A nanobody against the carrier domain of mycosubtilin synthase subunit C

The surface this nanobody covers is a patch of helices and neighbouring loops, where phenylalanines and isoleucines lie among serines and charged side chains. It belongs to our target, the carrier domain of mycosubtilin synthase subunit C from Bacillus subtilis.

Here is the target: APRTELEKILAATWESVLGLERVGVSDHFFELGGDSIKSIQVSSRLYQAGYKFEIKHLFKYPTISELVPYVEPVT

And here is the starting nanobody: QVQLVESGGGLVQAGASLRLSCAASGSIDDSTVIQMGWYRQAPGKQRELVAAIFSAGGRINYADSVKGRFTISRDRAKNMVYLQMNSLKPEDTAVYYCNFFEVLDHGYYDSWGQGTQVTVSS

In silico complex, binder last:
Amino acid sequence: APRTELEKILAATWESVLGLERVGVSDHFFELGGDSIKSIQVSSRLYQAGYKFEIKHLFKYPTISELVPYVEPVT
Amino acid sequence: QVQLVESGGGLVQAGASLRLSCAASGSIDDSTVIQMGWYRQAPGKQRELVAAIFSAGGRINYADSVKGRFTISRDRAKNMVYLQMNSLKPEDTAVYYCNFFEVLDHGYYDSWGQGTQVTVSS
């Protein structure tokens, strides 16, 4: 199924930070090898792409599909 | 704020075991500390995760290179985090850092110990 534009940006960001070729929207960030340092790197890269989220939300909602409602445009 | 002190490092032969300890003190809030564990940094390399305990679901992650050889554990009553390192290899040589990661309503607080050297000779 087609992904939303935000889901594509998140997947690309997670792929880059985690060193993976492909991240699905239901994959668990910490099962894929994520940790606090990588979550900060994700936050920083997403901010450069014009989006922000609180780090606590990635730990609570560790899949892309769960995190999306907590990701906001930087204004 | 959390203050962290590591101990238990040293020089050992390949195949030996060591147990690292991390004593946490200060204002520790279990509702905000969501990751605790061990990172290591070898000369010329970036700091990498060795083992972490995540508060959500009690998940424990290990680096692939240490799975089956290292075990992380926590004594919540004593505010201690341990790393049991068995079957040590020369490539395990690094400074090992204890880490507690807290998340706040906005932002985070990232606490690190001073590090303890582990050297494994062949």

We number sequentially along each chain, with no antibody numbering scheme. The structures and binding effects are all computed, not measured, and may be mistaken.

At the start, CDR1 meets the target's D35, S36 and F59, while CDR2 reaches its F30, E31, D35 and F59. CDR3 covers target S36, I40, E54, I55, K56 and F59, and framework residues lie against target D35, S36 and I37. Each mutant is made from the best design so far, the working design, and compared with it.

1. We begin in CDR2 with F54Y, which is predicted to impair binding severely. The phenylalanine rests against target F30, D35 and F59. Tyrosine keeps the aromatic neighbours and hydrogen-bonds to the backbone of target G34, but loses the D35 contact. Perhaps making room for the hydroxyl shifts the ring, at a cost the new bond cannot repay.

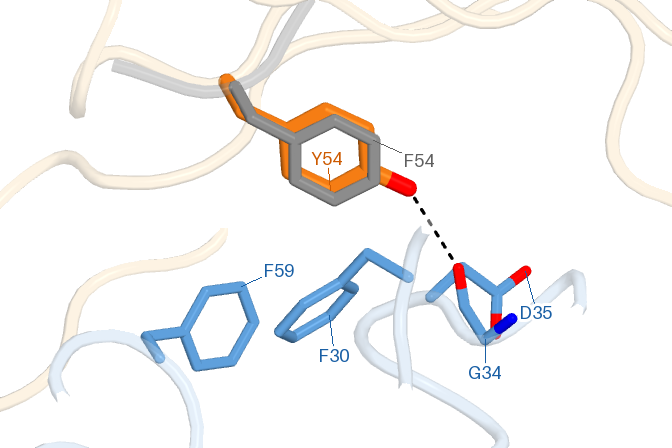
F54Y is shown with the old side chain in gray, the new one in orange, and target F30, G34, D35 and F59 in blue. Each close-up shows one of several predicted models, with close polar atoms joined by dashes; the text goes by what most predictions agree on, which may be fewer bonds.

2. N61A+H106N, in CDR2 and CDR3, ranks worse. Binder N61 hydrogen-bonds to the backbone of target F30, and binder H106 lies against target E54 and hydrogen-bonds to it. Neither smaller replacement keeps a lasting hold on the target. Either loss could matter, and this mutant cannot separate them.

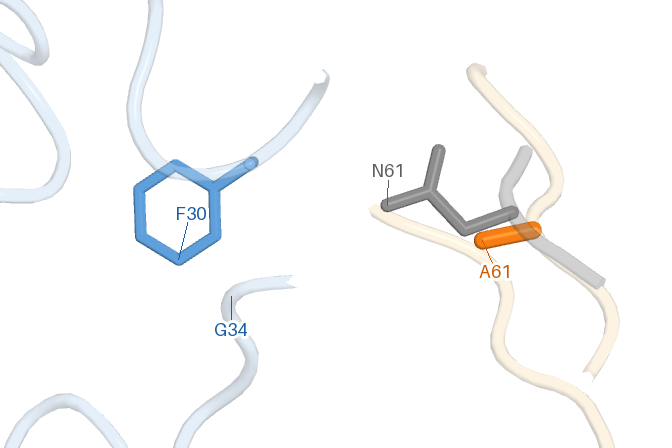
The N61A swap appears beside target F30 and G34.

3. N99E+L104F, both in CDR3, is predicted to improve binding. Where the asparagine only grazes target S36, the longer glutamate forms a hydrogen bond with it. Binder position 104 just brushes target K56, before and after. The new bond is a plausible explanation, but the swaps arrive together, so we cannot assign the credit. Both enter the working design.

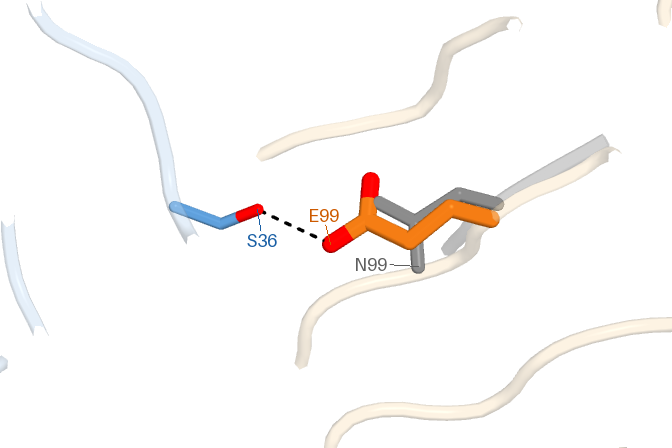
Here is N99E with target S36.

4. With D110M in CDR3, predicted affinity is higher. The aspartate makes only glancing contact with target S36 and I40, whereas methionine settles against target S36 and I37. A flexible, nonpolar chain probably suits these isoleucine surroundings better than a short, charged one. Although binder Q35 loses its contact with target D35, the swap is carried forward.

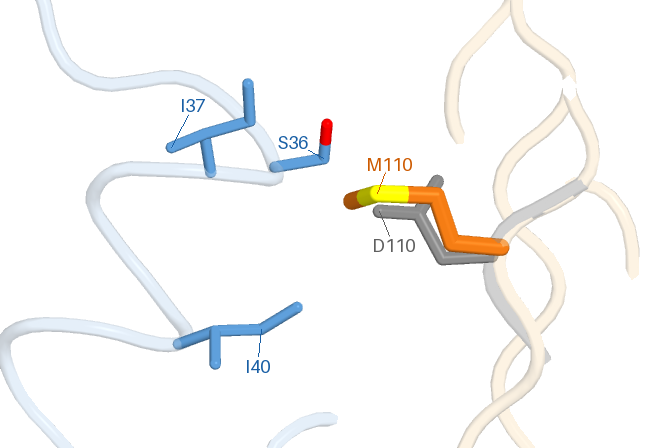
D110M is drawn with target S36, I37 and I40.

5. At the same position, the M110L mutant is expected to be a weaker binder. Leucine gives up the close fit against target S36 and I37 and merely skims S36 and I40, much as aspartate does. So being hydrophobic seems insufficient here, and the reach of an unbranched chain may be what counts. Methionine stays.

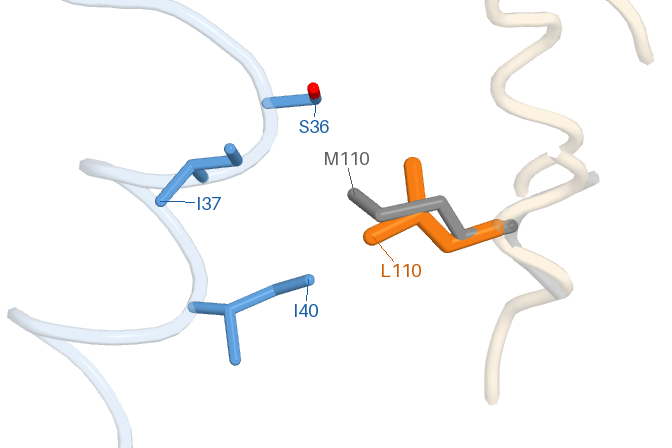
M110L is seen among target S36, I37 and I40.

6. I34A, in CDR1, ranks better. Both isoleucine and alanine sit against target F59, so the contacts do not explain the gain. The smaller side chain might ease crowding, but that is a guess. Alanine joins the working design.

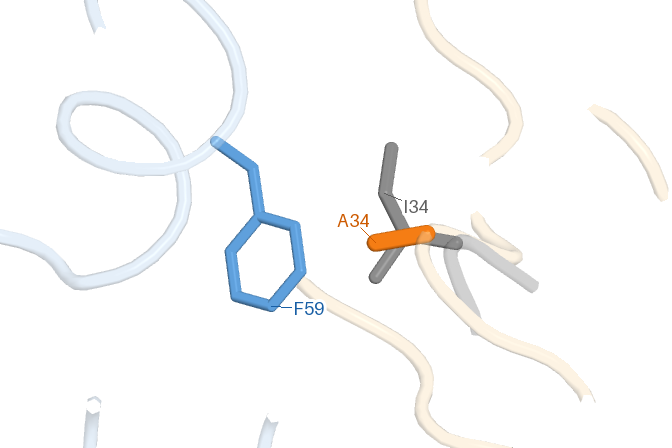
This view shows I34A and target F59.

7. H106Q, in CDR3, leaves predicted affinity about the same. The histidine leans on target E54 and hydrogen-bonds to it, while glutamine hardly reaches it. That interaction apparently adds little, as often happens when water can satisfy the same polar groups. The working design keeps histidine.

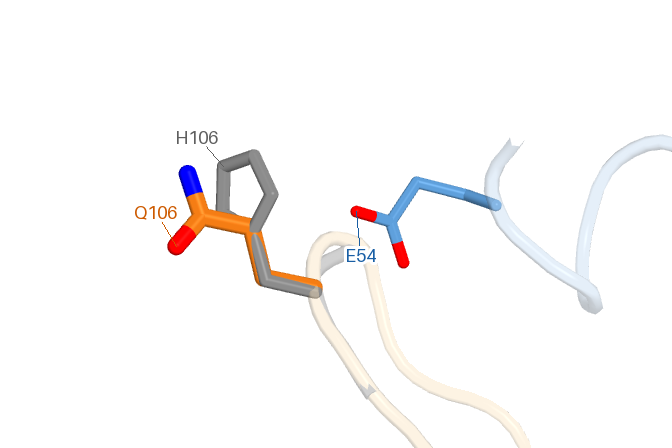
H106Q is pictured next to target E54.

8. Next door, G107R ranks about level with the working design. The glycine backbone hydrogen-bonds to target E54, and arginine finds no persistent partner. The backbone of binder H106 now bonds to that glutamate instead, while binder D105 comes close to it, negative charge near negative charge. The loop seems to trade interactions with little net effect, and glycine remains.

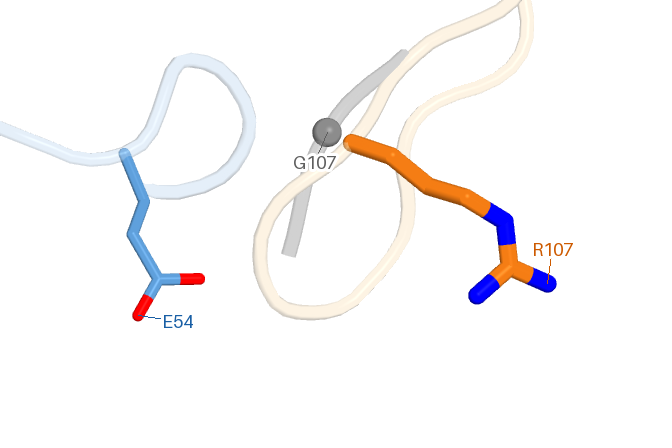
Here we see G107R with target E54.

9. Y108H, also in CDR3, is predicted to leave binding essentially unchanged. In the working design the tyrosine lies across target I40 and I55, and histidine does the same. Either flat ring appears able to cover these isoleucines. The swap is not carried forward.

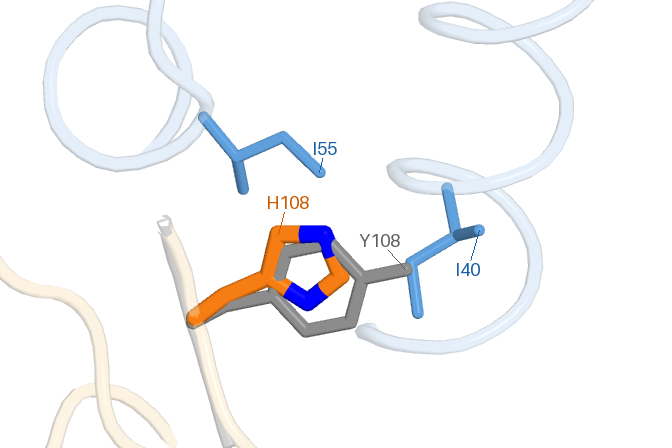
Y108H appears with target I40 and I55.

10. For A56V+F101Y, in CDR2 and CDR3, predicted affinity is lower. Binder position 56 only grazes target F59 either way. Binder F101 nestles among target S36, I40, I55 and F59, and tyrosine keeps those contacts while adding a hydrogen bond to target S39. Burying a hydroxyl in this largely nonpolar spot may cost more than the bond returns, though the valine could also contribute.

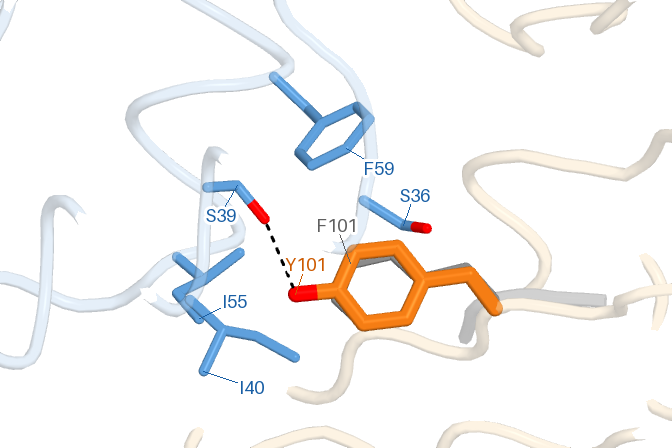
The F101Y swap is shown among target S36, S39, I40, I55 and F59.

11. A56D, on its own in CDR2, ranks about the same as the working design. A faint contact with target F59 gives way to a faint one with target H28. This position seems peripheral enough to tolerate a charge without profiting from it, and alanine stays.

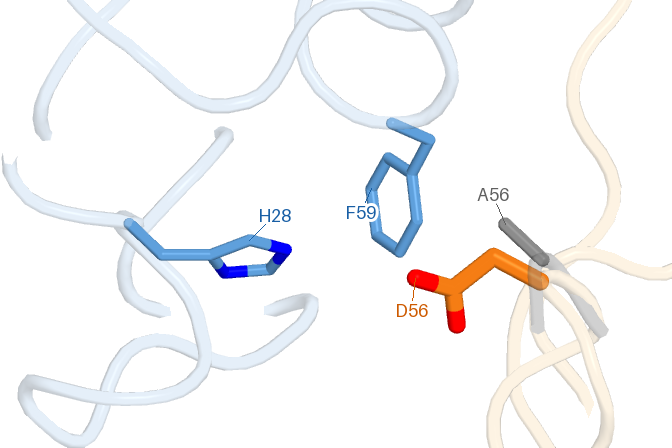
A56D is drawn alongside target H28 and F59.

12. The A56I mutant is expected to be neither a stronger nor a weaker binder. In place of alanine's light touch on target F59, isoleucine rests against target K60. The added contact brings no evident benefit, and the swap is not kept. Tolerance of both aspartate and isoleucine here points suspicion toward F101Y in mutant 10, without proving it.

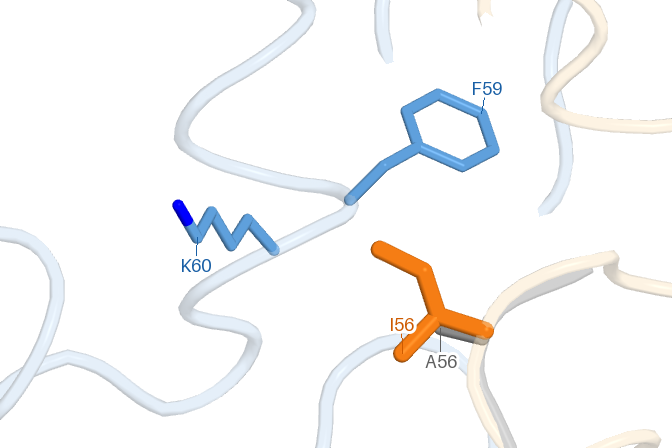
A56I is seen with target F59 and K60.

13. N61L+F101Y, in CDR2 and CDR3, ranks far worse. Leucine lies against target G33 but cannot make asparagine's hydrogen bond to the backbone of target F30. The tyrosine again keeps its neighbours and bonds to target S39, and binder V103 gains contact with target F59. The drop is larger than in mutant 10, which shares F101Y, suggesting that binder N61 matters. That fits mutant 2, although N61 is never changed alone.

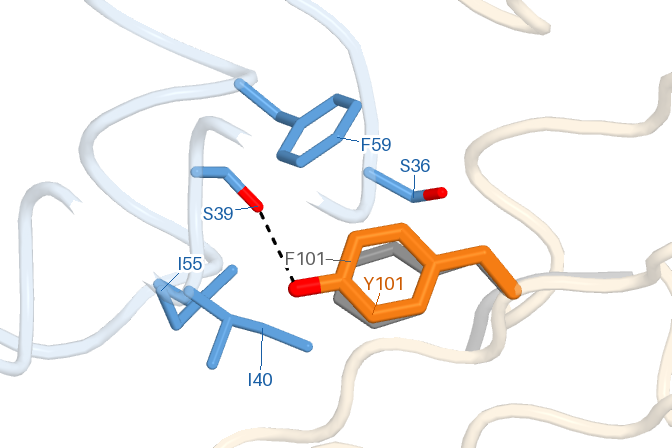
This mutant's F101Y swap appears with target S36, S39, I40, I55 and F59.

14. G107A, in CDR3, makes no real difference to predicted affinity. As with arginine, this position's backbone bond to target E54 disappears, the backbone of binder H106 takes over, and binder D105 approaches the like-charged glutamate. Such different side chains giving the same result suggest an adaptable stretch of loop. Glycine is retained.

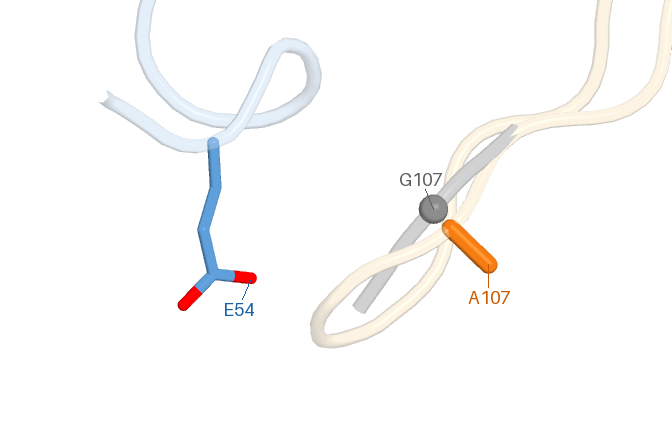
G107A is pictured beside target E54.

15. Q35D+F104V, in CDR1 and CDR3, is expected to be a much weaker binder. Binder Q35 hydrogen-bonds to both the backbone and side chain of target S36, whereas the shorter aspartate only skims target S36 and F59. Binder position 104 stays marginal, brushing target E54 as well as K56. Elsewhere, binder Y39 loses its hydrogen bond to target D35, and binder V103 gains contact with target F59. At target E54, the bonds from binder H106 and G107 give way to one from the H106 backbone, and binder D105 draws near. Losing the glutamine's bonds while placing an acid near target D35 is a likely cause, but neither swap is tested alone.

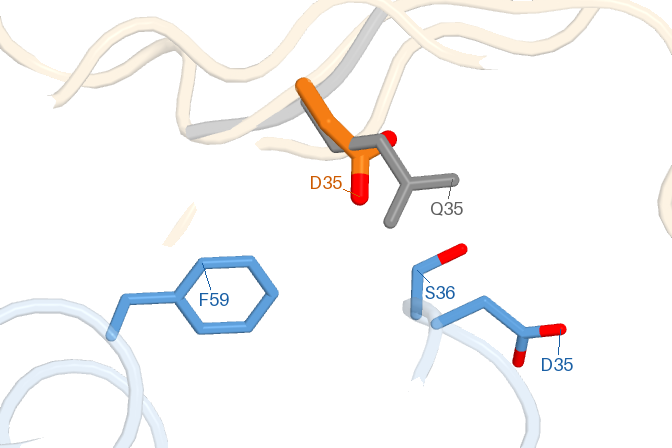
The binder's Q35D swap is shown with the target's D35, S36 and F59.

16. F101Q, in CDR3, is predicted to impair binding greatly. Glutamine hydrogen-bonds to target S36 and S39 and still meets F59, but gives up the ring's contacts with target I40 and I55. Binder Y39 also loses its hydrogen bonds to target D35 and S36, while binder V103 picks up target F59. As the tyrosine mutants hint, new polar bonds seem a poor exchange for a plain hydrophobic ring here.

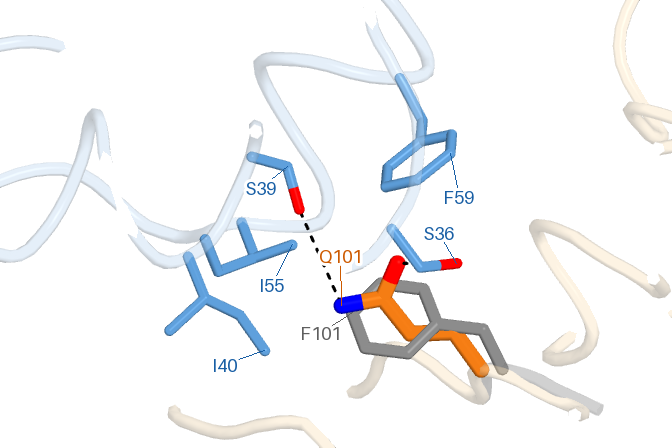
F101Q is drawn among target S36, S39, I40, I55 and F59.

17. With E99I in CDR3, predicted affinity is lower. Isoleucine cannot make the glutamate's hydrogen bond to target S36 and scarcely contacts that serine. Because this swap stands alone, it supports the idea that the glutamate contributes in mutant 3, though it tells us nothing about L104F.

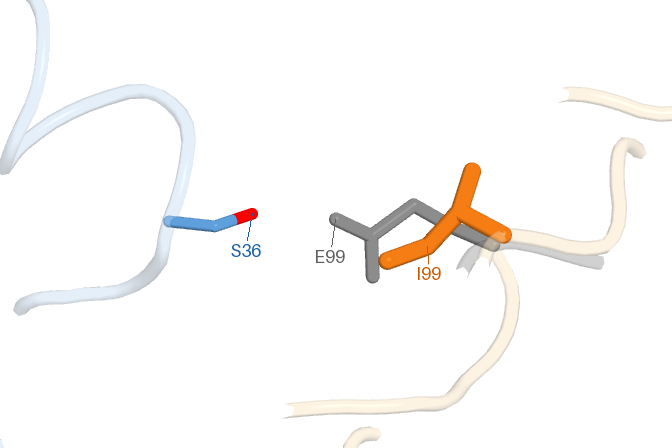
E99I appears next to target S36.

The best design overall is mutant 6, which carries I34A+N99E+L104F+D110M. It ranks far better than the starting nanobody, and its interface is predicted with confidence.

Its sequence is: QVQLVESGGGLVQAGASLRLSCAASGSIDDSTVAQMGWYRQAPGKQRELVAAIFSAGGRINYADSVKGRFTISRDRAKNMVYLQMNSLKPEDTAVYYCEFFEVFDHGYYMSWGQGTQVTVSS

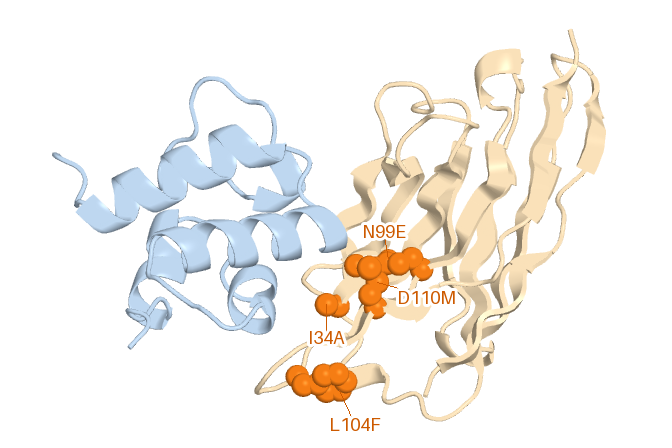
The whole final complex is shown with the target in pale blue, the binder in pale orange, and the side chains that differ from the start as orange spheres.

So what does this target want from a binder? On its hydrophobic surface, the predictions favor phenylalanine at binder position 54, against target F30 and F59, and at binder position 101, among target I40, I55 and F59. They also favor a long, flexible methionine at binder position 110, reaching target I37, and a small alanine at binder position 34.

Around target S36 they favor polar side chains long enough to hydrogen-bond: the binder's E99 and probably its Q35. Binder N61 likewise seems worth keeping for its bond to the target backbone, although the evidence for Q35 and N61 comes from paired swaps. Binder Y39 also bonds to target D35 and S36, and the binder's R59 and D105 form salt bridges with target E31 and K56 respectively, but those positions go untested.

Binder positions 56, 106, 107 and 108 accept the single swaps tried, with no predicted gain. What the predictions advise against is putting polar groups on the binder at 54 or 101, shortening its reach at 110, or removing its hydrogen bonds to target S36. On this surface, they favor keeping a well-fitted nonpolar ring over trading it for an extra hydrogen bond.